Client: The target is a DUF779 domain-containing protein from Bacteroidota: MIARVKMTEITANAVKQLQEKHGELFFFQSGGCCEGSQPLLYEKGSFYVGSRDVLLGNVNGCDYYMSPTEFKYWQYTELTIDAVPGVGVGGFSLESTIGLTFVTKSRLFTEEELVELNKLENSIAKI

The starting nanobody, numbered sequentially along its chain, is: QVQLVESGGGLVQPGRSLRLSCAASGYSIEYLNLAWYRQAPGKQRELVASIFIGGTTNYADSVKGRFTISRDNGKNTVYLQMNSLKPEDTAVYYCNVRGTDYWGQGTQVTVSS

Co-folded model of the target and the binder:
Amino acid sequence: MIARVKMTEITANAVKQLQEKHGELFFFQSGGCCEGSQPLLYEKGSFYVGSRDVLLGNVNGCDYYMSPTEFKYWQYTELTIDAVPGVGVGGFSLESTIGLTFVTKSRLFTEEELVELNKLENSIAKI
Amino acid sequence: QVQLVESGGGLVQPGRSLRLSCAASGYSIEYLNLAWYRQAPGKQRELVASIFIGGTTNYADSVKGRFTISRDNGKNTVYLQMNSLKPEDTAVYYCNVRGTDYWGQGTQVTVSS
């Protein structure tokens, strides 16, 4: 089954550790073309997801949301969430509490993959 | 998959202009966020300009007002028009699909009096 988002093993381990401490978590990627390209990890209820925000999928028990502007830019790429050592940007993203910063890397979907994604998303998501 | 080939670099005097081209194949640039990066000897690669899906552009402060990124979907090519060149613009210029590891080989720009 094709998916829009996945994560590395180091990220999955970090998310599991944070889920055990904080409960239900979700990712949100927001901002304009240059800022906010970084995924942020929040406790459910600590950040409001707008009605226009796009759900890309569920990865390791976390929903992954993206603002409409970011989705316009990234809808043709498979995103992989990776984790690097770092101080992070402070208290807005949970991985900073364990000395990590989440980043994304990506590859382009093939035409066949884009067709499959479109079929799946039209059959599931009704607006 | 997608391949990027830069061209148009060269040796020019300060104050002159160059236009770089990045020809893409294997994917339509209509569906790509494209960027120019540059790297001077001994320095880290830095973002110069981006053009996003839908046409939004962004520029590094050091090049605003002098450089213009544009695209021609019919030729599947992205351009960097570089005006009022300065010695500090000397670098290898790379085309990149923003956020990915798809890079061209680069083209050298040398601005020297």

Where do they meet?

Consultant: The site takes in the target's loop at C33 and C34, a helix carrying Y73, the nearby Y76, and a strand running through S106 and L108. The nanobody's CDR2 faces the cysteines and tyrosines, CDR1 reaches from the tyrosines to L108, and CDR3 lies against the strand. All structures and binding outcomes here come from computational prediction, not from experiment.

Client: What does S50D do in CDR2?

Consultant: Predicted binding is improved. The serine has no steady contact, and the aspartate only grazes the target's C33. Nearby, however, the binder's F52 gains packing against target W74, and its I53 against target K72. The benefit may be indirect, through how CDR2 settles. This mutant becomes the working design.

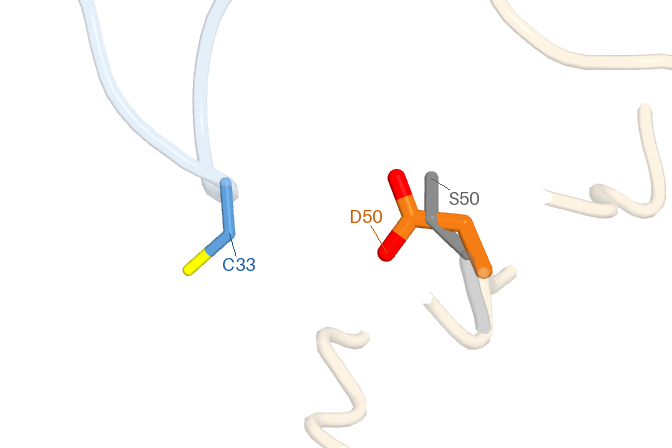
S50D beside target C33, with the old side chain in gray, the new one in orange and target residues in blue. In every panel, a dashed line is a polar contact in that particular model; a bond that most other predictions lack is treated as absent in the text.

Client: And G99N in CDR3?

Consultant: It improves predicted binding over the working design. Glycine bonds to the target's S106 through its backbone alone. Asparagine keeps that link, pairs backbone to backbone with S106, packs against target W74 and hydrogen-bonds to target T104. The binder's I53 lets go of K72, but a small amide reaching both helix and strand seems to outweigh that. The working design is now S50D/G99N.

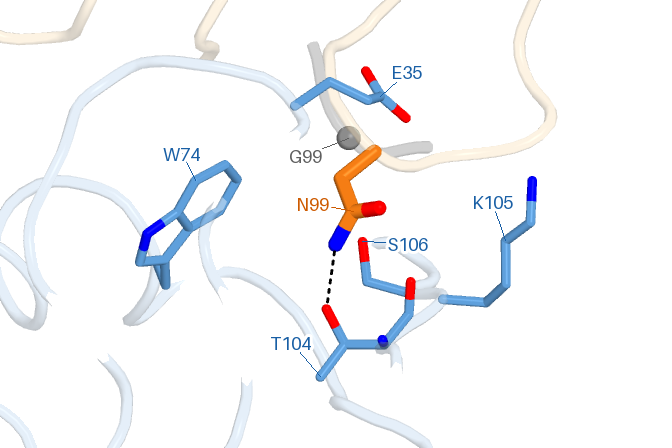
G99N with target W74, T104, K105 and S106.

Client: What about T100H, next door?

Consultant: Predicted binding is sharply reduced. The threonine only brushes the target's S106, and with histidine the nanobody has no reliable placement. A ring may be too bulky so close to the strand, though there are no new contacts to confirm that.

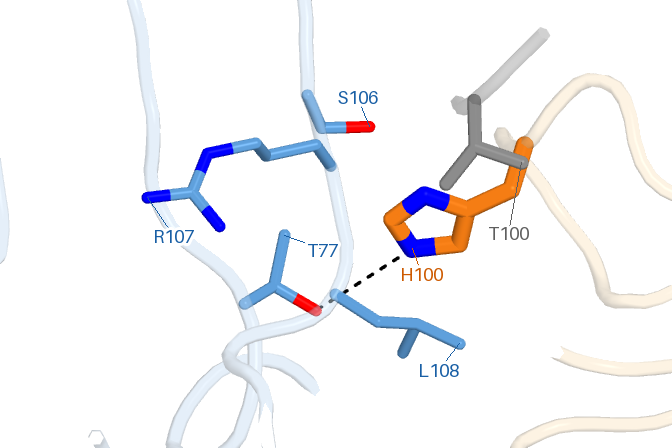
T100H near target S106, R107 and L108.

Client: How does T56D fare in CDR2?

Consultant: It reduces predicted binding. The aspartate turns threonine's faint contact with target Y73 into a hydrogen bond. Across the interface, though, the binder's Y102 loses its packing on target R107 and its bond to the backbone of target L108. A local gain may come at the price of a poorer overall fit, so T56 stays.

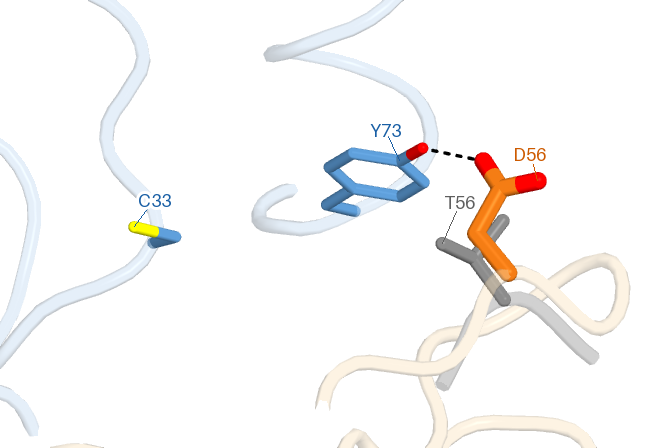
T56D with target C33 and Y73.

Client: What happens with I53W, also in CDR2?

Consultant: Predicted binding is greatly reduced. Isoleucine nestles against the target's Y73 and Y76, whereas the tryptophan mutant yields no trustworthy complex. Both residues are hydrophobic, so the likely trouble is the size and shape of the indole.

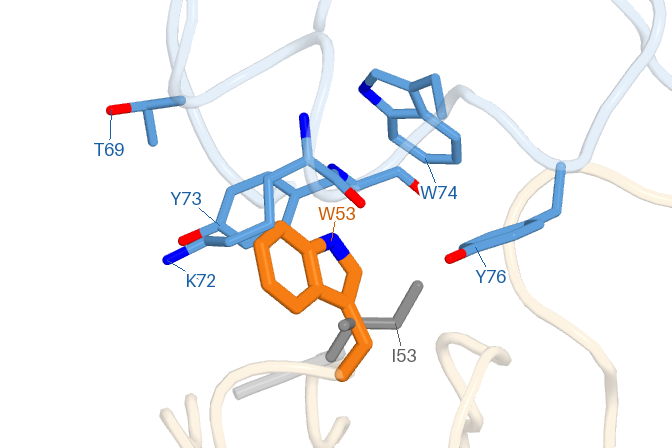
I53W, laid onto the working design's pose, with target K72, Y73, W74 and Y76.

Client: And N99E?

Consultant: Here predicted binding is reduced. Glutamate retains the packing on target W74 and the backbone bonds to target S106, but drops the hydrogen bond to target T104. It is longer than asparagine, charged, and unable to donate a side-chain hydrogen bond, any of which could spoil the fit. The working design keeps N99.

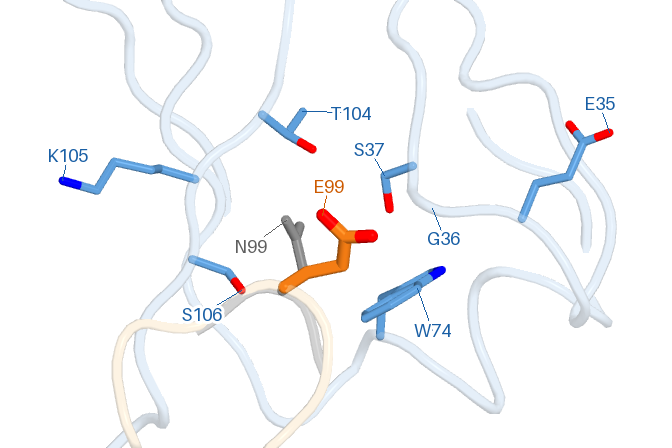
N99E with target E35, W74, T104 and S106.

Client: What does Y31E do in CDR1?

Consultant: It brings a large reduction in predicted binding. The binder's tyrosine rests against the target's Y76, and with glutamate no convincing arrangement emerges. A carboxylate is probably a poor replacement for a broad ring against an aromatic surface.

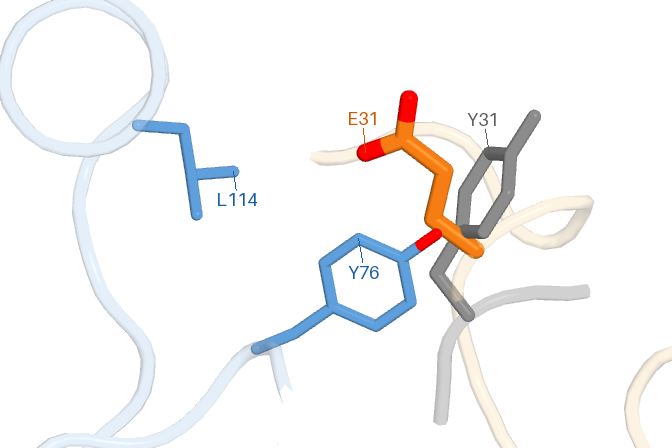
Y31E with target Y76 and L114.

Client: How about N58S in CDR2?

Consultant: Predicted binding is essentially unchanged. Asparagine skims the target's C33, while serine sits against its C34. Trading one small contact for another seems to matter little, and the working design keeps N58.

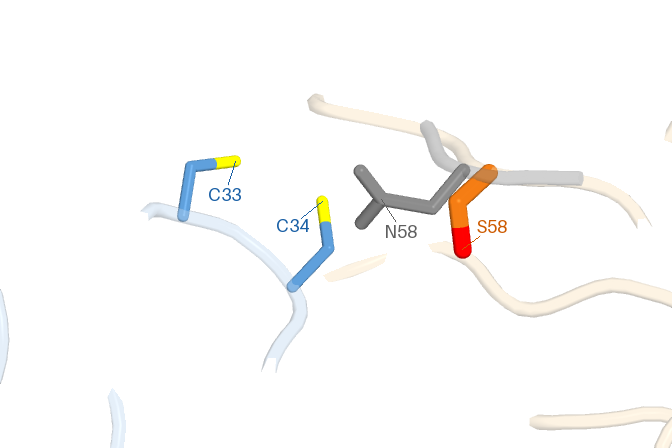
N58S with target C33 and C34.

Client: What comes of L32K in CDR1?

Consultant: Predicted binding is strongly reduced. The binder's leucine packs against the target's L108, and the lysine mutant cannot be placed with confidence. Lysine loses leucine's branched shape and brings a charge to a nonpolar contact, which plausibly disrupts it.

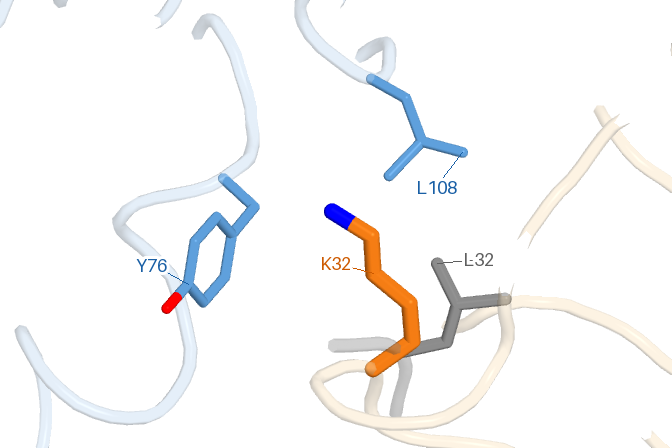
L32K, laid onto the working design's pose, with target Y76 and L108.

Client: And its neighbour, N33L?

Consultant: That reduces predicted binding severely. The binder's asparagine hydrogen-bonds to the backbone of target Y73, and leucine leaves the complex without a dependable pose. The two are similar in size, so the loss of the amide is the likely cause.

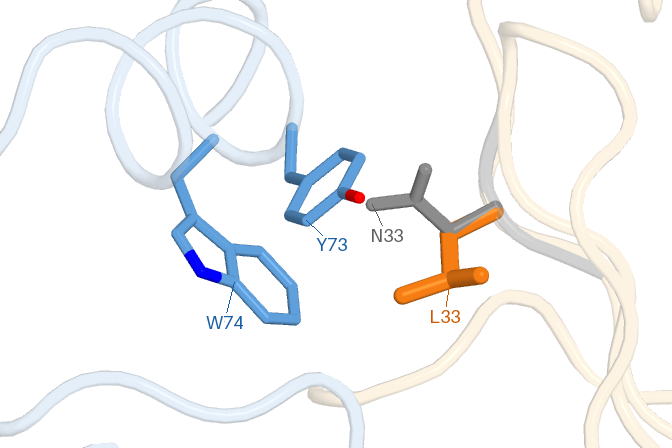
N33L, laid onto the working design's pose, with target Y73 and W74.

Client: What about Y27R in CDR1?

Consultant: Predicted binding is much reduced. This tyrosine does two jobs, packing against the target's L108 and hydrogen-bonding to the backbone of its F109. With arginine, the binding mode is uncertain. Arginine can donate hydrogen bonds, but its flexible, charged chain presumably cannot stand in for the ring.

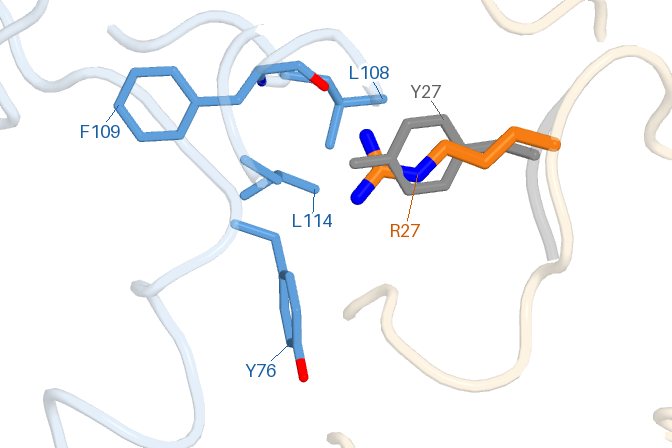
Y27R, laid onto the working design's pose, with target Y76, L108, F109 and L114.

Client: How does F52I do in CDR2?

Consultant: The result is a steep reduction in predicted binding. Phenylalanine lies against the target's Y73 and W74; isoleucine touches Y73 and C33 but misses W74. CDR3 loosens too, as N99 loses its backbone pairing with target S106 and Y102 its packing on target R107. The ring may seat the whole nanobody in a way that an aliphatic chain cannot.

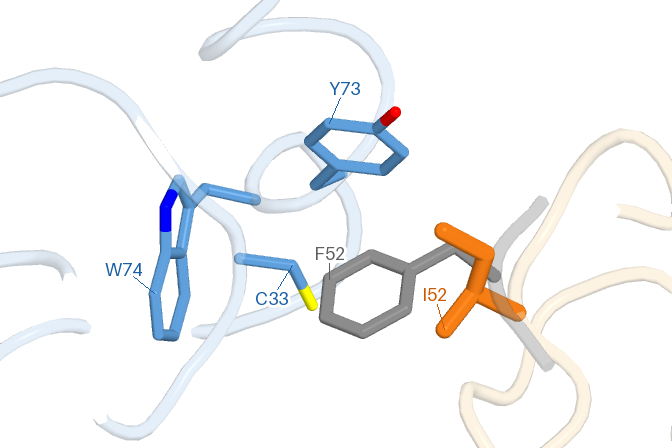
F52I with target C33, Y73 and W74.

Client: What does R98Y do in CDR3?

Consultant: With this substitution, predicted binding is improved. Arginine hydrogen-bonds to the backbone of target C33, and tyrosine trades that for packing on target W74. The binder's T56 and N58 settle against target C33 and C34, respectively. Its N99 gains a bond to the backbone of target T104, while giving up one from its own backbone to target S106. Another ring against W74 probably helps the neighbouring contacts close up. The working design becomes S50D/R98Y/G99N.

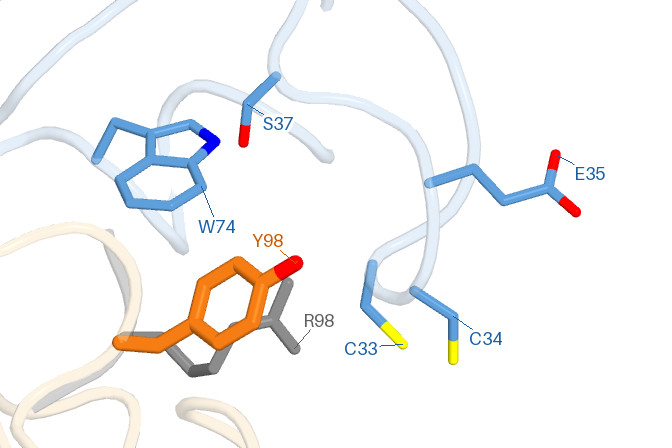
R98Y with target C33, C34 and W74.

Client: And D101I, further along CDR3?

Consultant: Predicted binding is heavily reduced. The aspartate forms a salt bridge with the target's K105, which isoleucine cannot make, and the mutant finds no credible pose. The charge pair likely helps hold CDR3 against the strand.

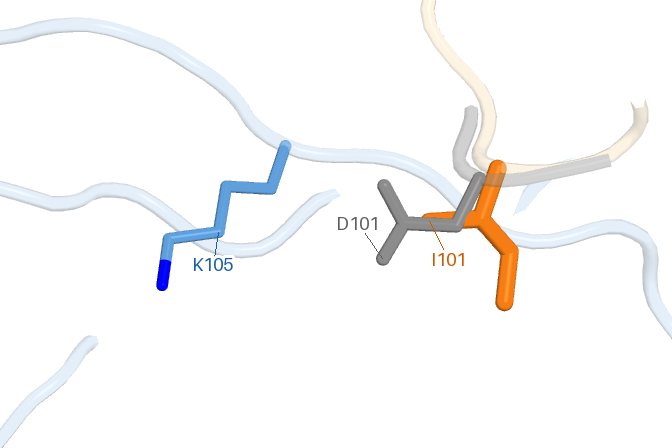
D101I with target K105.

Client: What happens with L32V?

Consultant: It leaves predicted binding far reduced. Valine still touches the target's L108, and the binder's N99 regains a backbone bond to target S106. But framework residue V2 comes away from L108, Y102 loses its bond to the L108 backbone, and T56 leaves target C33. Taken with L32K, this suggests that the position needs leucine's reach and shape as well as its nonpolar character.

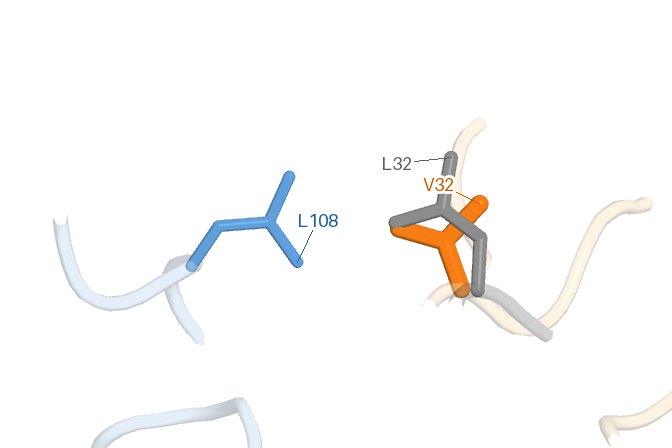
L32V with target L108.

Client: What about N99G, restoring the starting residue?

Consultant: Relative to the working design, predicted binding is reduced. Glycine still bonds to target S106 through its backbone, but the packing on target W74 and the side-chain hydrogen bonds to the strand disappear. The binder's F52 also loses W74, and its Y102 the bond to the L108 backbone. So the asparagine appears to remain useful with Y98 beside it.

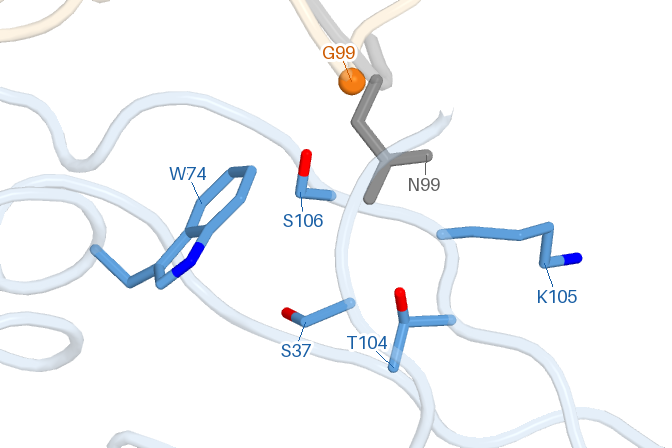
N99G with target W74, T104, K105 and S106.

Client: How does T56A fare?

Consultant: It leaves predicted binding about the same. Alanine packs against the target's C33, as threonine does, so the hydroxyl seems dispensable. Given T56D, a small neutral residue appears to suit this spot better than an acid. The working design retains T56.

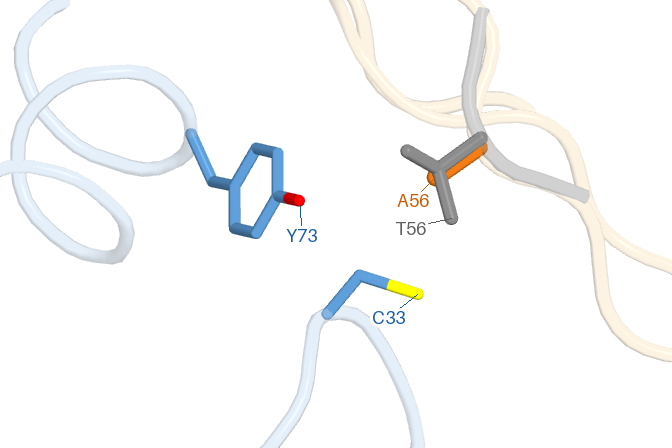
T56A with target C33 and Y73.

Client: And N99Y?

Consultant: Predicted binding is drastically reduced. Asparagine packs against the target's W74 and hydrogen-bonds to its T104 and S106, while the tyrosine mutant has no well-defined placement. The ring is probably too large. Together with glycine and glutamate, it points to a spot fitted to a short, neutral, polar side chain.

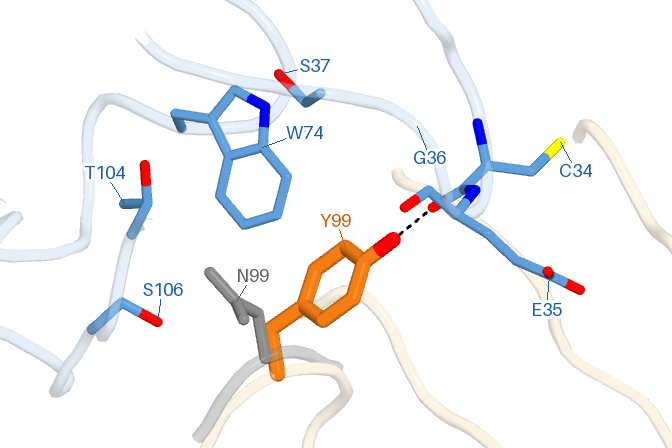
N99Y with target E35, W74, T104 and S106.

Client: Which design comes out best overall?

Consultant: S50D/R98Y/G99N. Its predicted binding is greatly improved over the start, although the modelled interface is only moderately confident.

Its sequence is: QVQLVESGGGLVQPGRSLRLSCAASGYSIEYLNLAWYRQAPGKQRELVADIFIGGTTNYADSVKGRFTISRDNGKNTVYLQMNSLKPEDTAVYYCNVYNTDYWGQGTQVTVSS

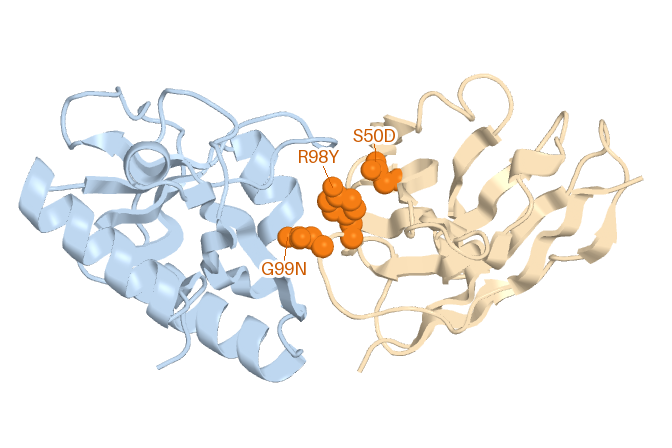
The whole final complex, with the target in pale blue, the binder in pale orange and the side chains that differ from the start as orange spheres.

Client: So what does this target want from a binder?

Consultant: The predictions favor close packing on two nonpolar patches. At the target's Y73, W74 and Y76, that means binder aromatics at 31, 52 and 98 and a compact isoleucine at 53. Each retained substitution brings a new contact with W74, directly or through F52, including the aspartate at 50. At the target's L108, it means the binder's Y27 and a full-length leucine at 32, flanked by V2 and Y102.

They also favor well-placed polar groups on the binder: N33 for the target's Y73 backbone, N99 for its T104 and S106, and an acid at 101 for its K105. Binder positions 56 and 58, by the target's cysteines, are more forgiving, accepting alanine and serine without gain.

The changes to avoid, by these predictions, are charges at binder positions 27, 31, 32, 56 and 99, bulky rings at 53, 99 and 100, smaller side chains at 32, 52 and 99, and nonpolar replacements at 33 and 101.